# Mutating a nanobody against an acylphosphatase helix

One helix of an acylphosphatase from a Spirochaetota bacterium offers a mixed surface: a glutamate and an arginine beside a greasy phenylalanine and alanine. Our starting nanobody covers this patch with its three binding loops, the CDRs. Every structure and binding effect here is a computer prediction, not a measurement.

The target: MPGVRKHLIIRGRVQGVFYRVSFQERAFALDVTGWVKNNYEGSVEAVIEGSEGSIDKLIKWCYHGPRGASVTDVEVKSEEHTGSFNTLSIKHGGW

The starting nanobody: QVQLQESGGGLVQPGGSLRLSCAASGSTSRYSPTGWYRQTPGNQRELVATIFSDGSTDYADSLKGRFTISRENAENTVYLQMNSLKPEDTAIYYCKYYAREGGRFLGSYWGQGTQVTVSS

Backbone model:
Amino acid sequence: MPGVRKHLIIRGRVQGVFYRVSFQERAFALDVTGWVKNNYEGSVEAVIEGSEGSIDKLIKWCYHGPRGASVTDVEVKSEEHTGSFNTLSIKHGGW
Amino acid sequence: QVQLQESGGGLVQPGGSLRLSCAASGSTSRYSPTGWYRQTPGNQRELVATIFSDGSTDYADSLKGRFTISRENAENTVYLQMNSLKPEDTAIYYCKYYAREGGRFLGSYWGQGTQVTVSS
Repeated sequence: MPGVRKHLIIRGRVQGVFYRVSFQERAFALDVTGWVKNNYEGSVEAVIEGSEGSIDKLIKWCYHGPRGASVTDVEVKSEEHTGSFNTLSIKHGGW
Repeated sequence: QVQLQESGGGLVQPGGSLRLSCAASGSTSRYSPTGWYRQTPGNQRELVATIFSDGSTDYADSLKGRFTISRENAENTVYLQMNSLKPEDTAIYYCKYYAREGGRFLGSYWGQGTQVTVSS
């Protein structure tokens, strides 16, 4: 069954609270691939691919985040599935 | 490499309790996520519970309230406390360890399984 691809922008107090690491761990447990990164303006951005059910569960978690996070918004945009990811990577700024 | 040693299975009466242990050794991190799964003959392994690096937990909906996953950080051991056991909980229980170092996923490892039998 073909997977789905979502592009996320997660806003709030979401940097410096282990959001990206926690995101990655949940993705591993759900067999979700893609990447997650911190943006300059303070949001967390991700692109994720997986089964519809796994993606929905991960997005539901994104509204809560790890302990210490205070999520105010999760923007979700559907994209065309590519199948190009092998894992869920944490991207670092600047390259 | 990571080695996993499961223990704590056995025969128990309905309504009884068991505590399963999954001890990880080798190239391990006490913060790596660990899950418990179970399998009955002819079926795929089903997720029972996961404990994540920050200590948060997630459970299969049907098992919430009866099973508790926990971690002993000093010993690299993850436990599954199973209460109010029913015959339908009879299965082989496996732990799965998600190895990582820094931001890099290194692979996942399964234990050999421990049999839990709930019968009169």

Residues are numbered sequentially along each chain, not by an antibody scheme. Each round mutates the working design, the best nanobody so far.

## Round 1: S53R

Is the nanobody predicted to bind more weakly or more strongly with S53R? More weakly. In CDR2, S53 hydrogen-bonds to target E25, including through backbone. Arginine might seem a natural partner for glutamate, but the variant cannot be placed reliably, perhaps because the site needs something small.

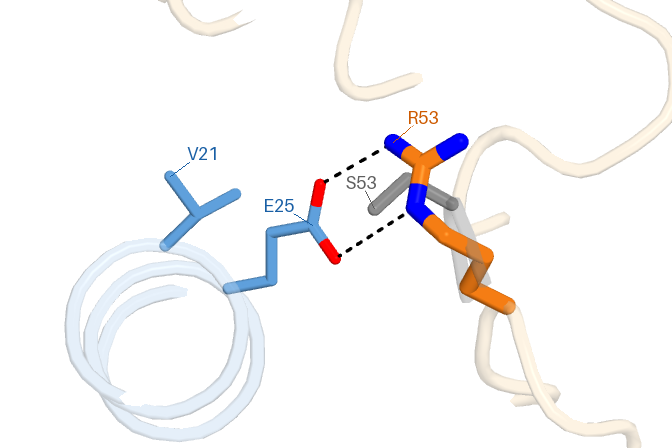
S53R near target V21 and E25, with the old side chain gray, the new one orange and target residues blue. Each close-up shows one of several predicted models, with close polar atoms joined by dashes; the text goes by what most predictions agree on, which may be fewer bonds.

## Round 2: F105P

Is F105P predicted to strengthen or weaken binding? Neither. Both rings at this CDR3 position rest against target F28, so proline may supply enough nonpolar surface. F105 stays.

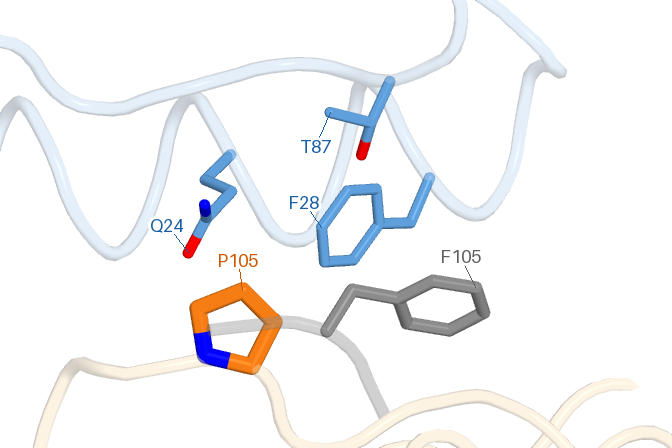
F105P near target Q24, F28 and T87.

## Round 3: Y98N

How does Y98N look for predicted binding? Promising: it improves. Y98 in CDR3 lies against target F28 and A29, while asparagine makes no lasting contact, so the contacts don't explain the gain. Y98N joins the working design.

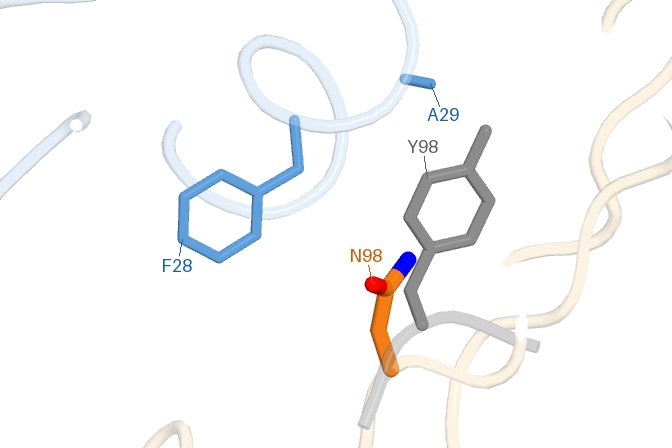
Y98N near target F28 and A29.

## Round 4: N98F

Should we expect N98F to keep, gain or lose binding? Likely to keep it. Phenylalanine restores contact with target F28, but the binder's F52 loses touch with target A29, possibly an even trade. N98 stays.

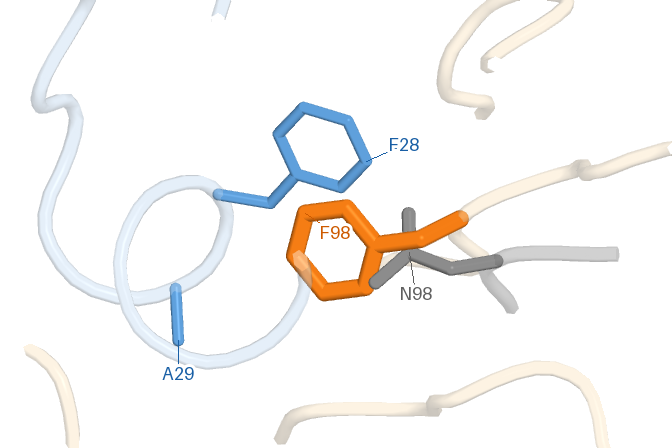
N98F near target F28 and A29.

## Round 5: F52Y

Does F52Y compromise predicted recognition of the target? No, recognition improves. This CDR2 ring stays against target R26 and A29 but leaves E25. In the framework, binder Y37 now meets target D31 and hydrogen-bonds to its backbone, while binder L47 reaches target K57. The benefit may come from this shifted seating, and the mutation is carried forward.

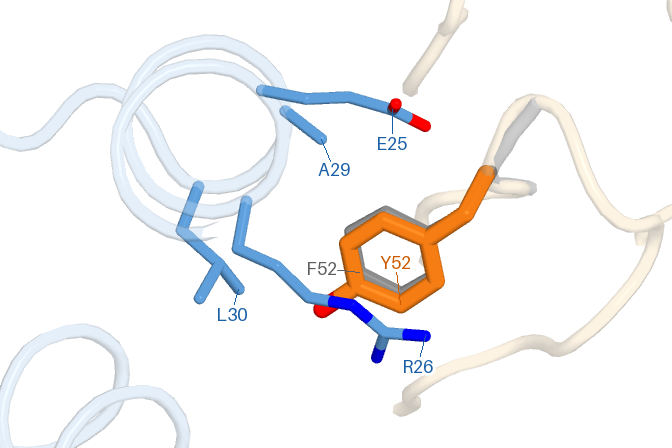
F52Y near target E25, R26, A29 and L30, with the old binder overlaid on the new pose.

## Round 6: Y59N

What's the likely effect of Y59N? A loss in binding. This CDR2 position makes a backbone hydrogen bond to target K57 with either residue, leaving the decline unexplained.

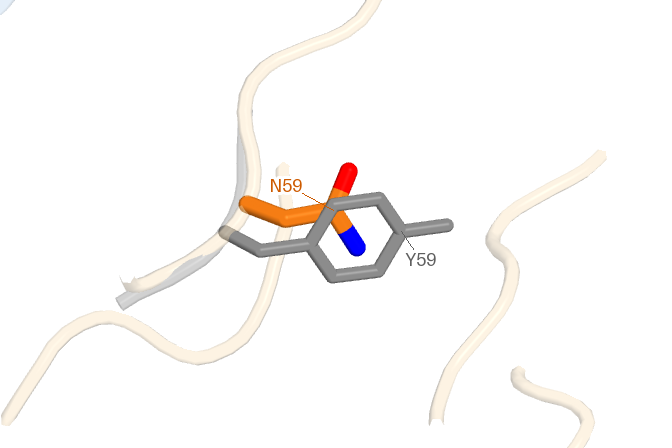
Y59N, with no target residue near enough to draw.

## Round 7: Y52R

Weaker or stronger with Y52R? Much weaker, the prediction says. Y52 lies against target R26 and A29, and with arginine there is no dependable pose. Replacing a flat ring with a positive charge beside R26 plausibly costs packing and adds repulsion.

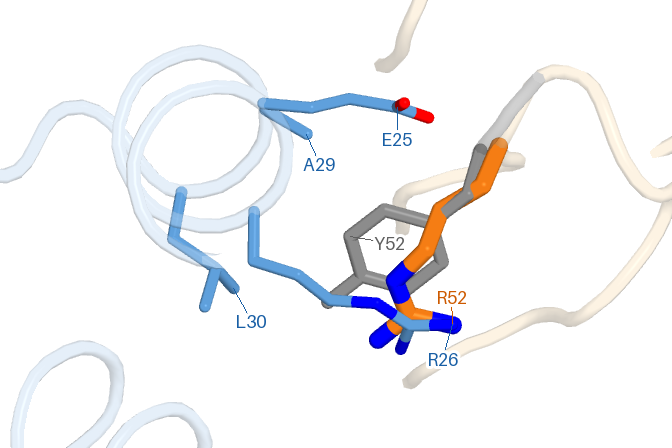
Y52R overlaid on the earlier pose, near target E25, R26, A29 and L30.

## Round 8: D58E

Is D58E predicted to help or hurt binding? To hurt it. D58 in CDR2 touches target K57, and the longer glutamate adds a salt bridge to it. However, binder T50 loses its hydrogen bond to the backbone of target A29, which may matter more than an exposed ion pair.

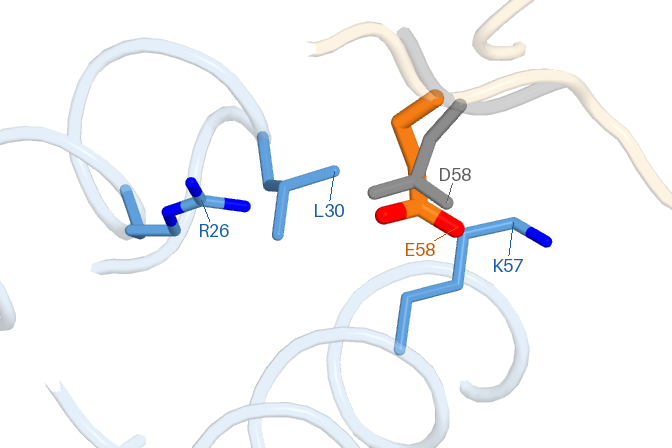
D58E near target R26, L30 and K57.

## Round 9: S108R

How does S108R look for predicted binding? Very poor. Serine and arginine alike only graze target F28 from CDR3. Yet binder Y37 loses its hydrogen bond to target D31, and T50 loses its hold on target A29, suggesting that the bulky newcomer unsettles the wider fit.

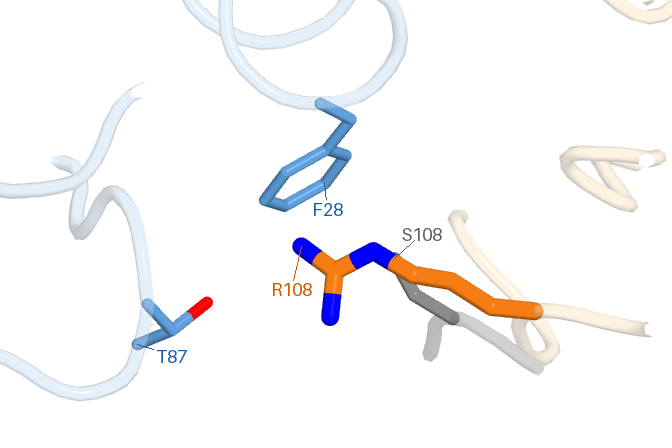
S108R near target F28 and T87.

## Round 10: D54T

Is D54T expected to keep, gain or lose binding? Likely to lose it. D54 in CDR2 forms a salt bridge with target R26, whereas neutral threonine just brushes target E25. Binder D58 takes over the pairing with R26, apparently without making up the difference.

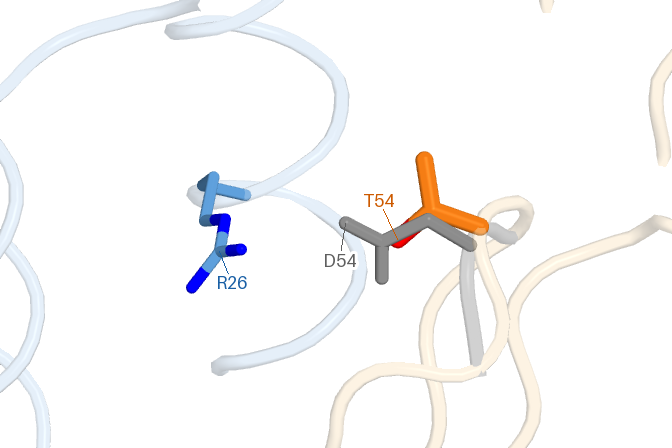
D54T near target R26.

## Round 11: D58H

Does D58H compromise predicted recognition? Yes, severely. Aspartate sits against target K57, while the histidine variant has no trustworthy placement. With glutamate also unfavorable, both short reach and negative charge may matter here.

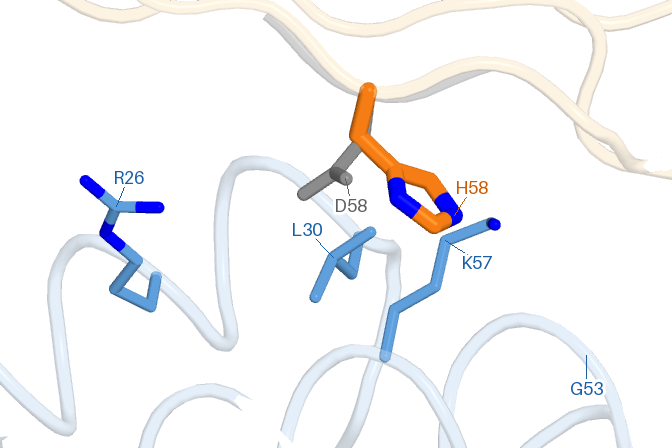
D58H overlaid on the earlier pose, near target R26, L30, G53 and K57.

## Round 12: T50D

What's the likely effect of T50D? A large loss in binding. T50 in CDR2 nestles against target A29 and hydrogen-bonds to its backbone. Aspartate leaves the pose uncertain, probably because burying a charge against alanine is costly.

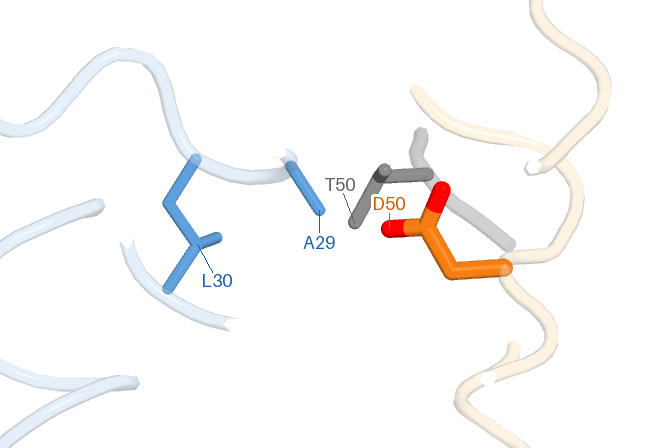
T50D near target A29 and L30.

## Round 13: Y59S

Is predicted binding weaker or stronger with Y59S? Neither. The backbone hydrogen bond to target K57 survives, so the ring seems dispensable, though the contacts don't show why serine is tolerated when asparagine is not. Y59 stays.

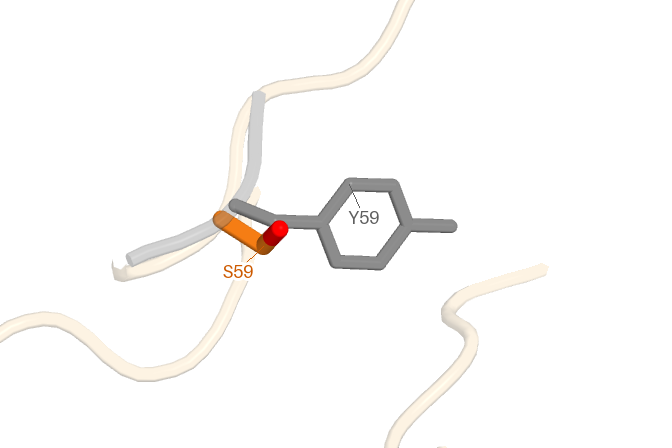
Y59S, with no target residue close enough to show.

## Round 14: P33Y

Is P33Y predicted to strengthen or weaken binding? To weaken it sharply. P33 in CDR1 rests on target E25, and the tyrosine variant finds no convincing pose. A large ring may not fit so close to the helix.

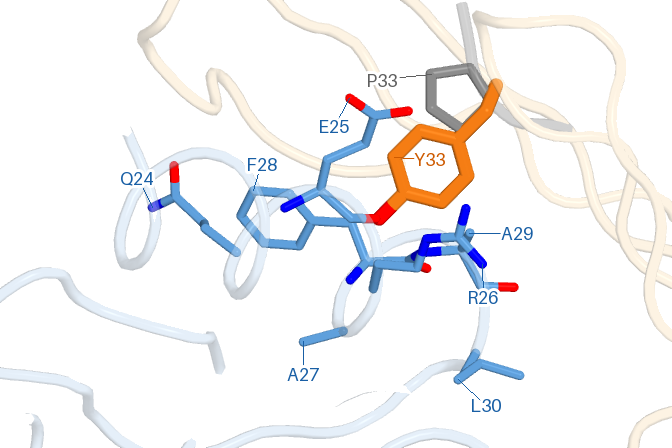
P33Y overlaid on the earlier pose, near target residues Q24 through L30.

## Round 15: R100Y

How does R100Y look for predicted binding? Good: it improves. R100 in CDR3 forms a salt bridge with target E25 in the starting design, but by now has no stable partner. Tyrosine lies against target V21 and E25 and hydrogen-bonds to Q24, while binder Y52 regains E25.

The framework contacts with target D31 and K57 disappear, but a closer grip on the helix seems to outweigh them. R100Y enters the working design.

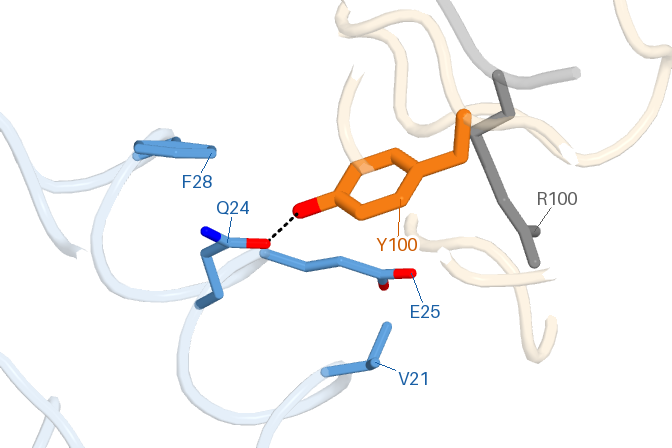
R100Y near target V21, Q24, E25 and F28, with the old binder overlaid on the new pose.

## Round 16: F105M

Should F105M keep, gain or lose binding? It is predicted to lose a great deal. Methionine still touches target F28, and binder Y37 recovers target D31. But Y52 slips off target E25, S53 loses its backbone hydrogen bond there, and T50 trades packing against target A29 for a hydrogen bond.

Since proline was tolerated in an earlier design, a rigid ring may steady this position better than a flexible chain.

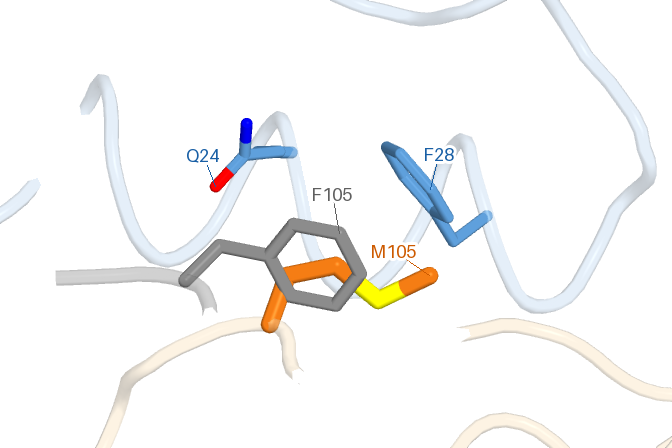
F105M near target Q24 and F28.

## Round 17: N98F

Does N98F, in the current design, compromise predicted recognition? No, it improves it. Asparagine only skims target F28, while phenylalanine covers both F28 and A29, although binder Y100 lets go of target V21.

The same mutation was neutral in round 4. Since then F52Y and R100Y have arrived, and they may position the ring better on this greasy patch. F98 is carried forward.

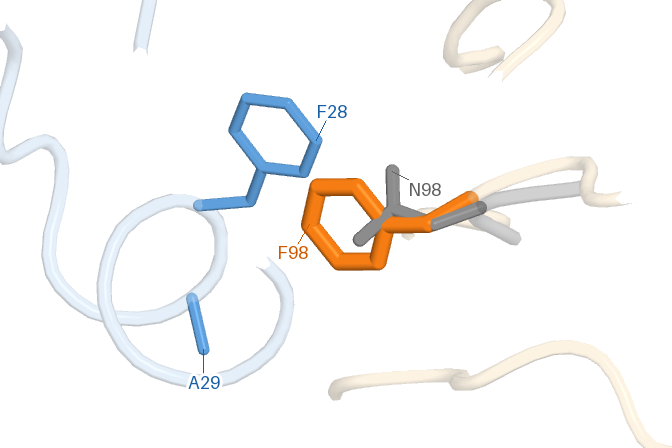
N98F in the updated design, near target F28 and A29.

## Round 18: Y52F

What's the likely effect of Y52F? No real change in binding. Either ring lies against target E25 and R26, and the variant's new bonds from binder D58 and Y59 to target K57 bring no net gain. The hydroxyl that helped in round 5 seems optional in this setting. Y52 stays.

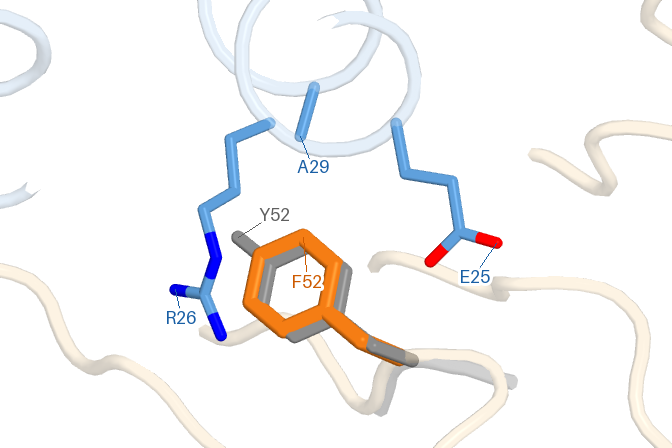
Y52F near target E25, R26 and A29.

## Round 19: Y100H

Weaker or stronger with Y100H? Far weaker, by prediction. Tyrosine hydrogen-bonds to target Q24 and lies along E25, while histidine only hydrogen-bonds to E25. The smaller ring probably lacks the reach and surface to do both jobs.

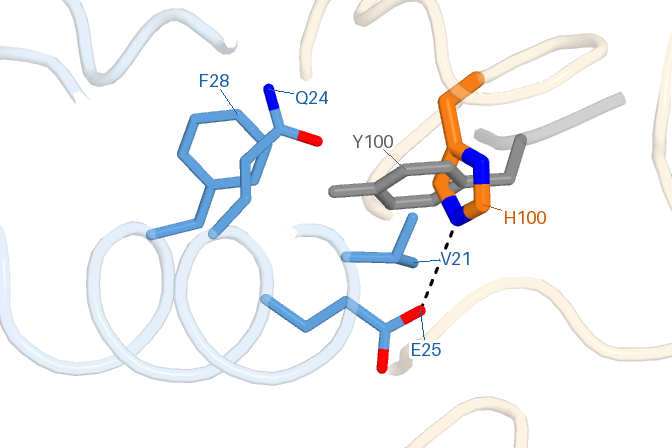
Y100H near target V21, Q24, E25 and F28.

## What this target wants

The best design is the one from round 17, carrying F52Y+Y98F+R100Y relative to the start. Its predicted binding is far better, and its interface is modelled with confidence.

Its sequence: QVQLQESGGGLVQPGGSLRLSCAASGSTSRYSPTGWYRQTPGNQRELVATIYSDGSTDYADSLKGRFTISRENAENTVYLQMNSLKPEDTAIYYCKYFAYEGGRFLGSYWGQGTQVTVSS

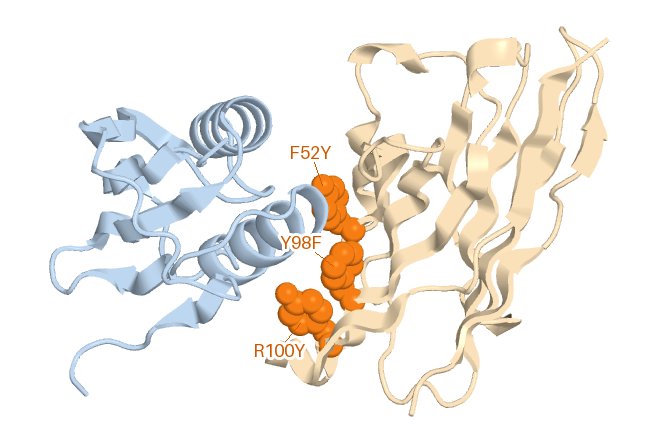
The final complex, with the target pale blue, the binder pale orange and side chains that differ from the start as orange spheres.

The predictions favor rings laid along the helix. Binder position 52 needs tyrosine or phenylalanine against target E25 and R26, and position 100 favors tyrosine spanning target Q24 and E25. Phenylalanines at 105 and 98 cover target F28, though the one at 98 helps only in the later design.

Between the rings, the predictions favor small residues: binder P33 and S53 against target E25, and T50 against A29. Binder S56 hydrogen-bonds to target R26, and framework Y37 and L47 meet A29, though these three were never varied. Aspartates are best retained at binder positions 54 and 58, near the target's positive charges.

The changes to avoid are bulk at binder positions 33, 53 and 108, charge at 50 and 52, asparagine at 59, histidine at 100 and methionine at 105. Extra bonds to target K57 bring no predicted gain on their own; a close fit to the helix appears to matter more.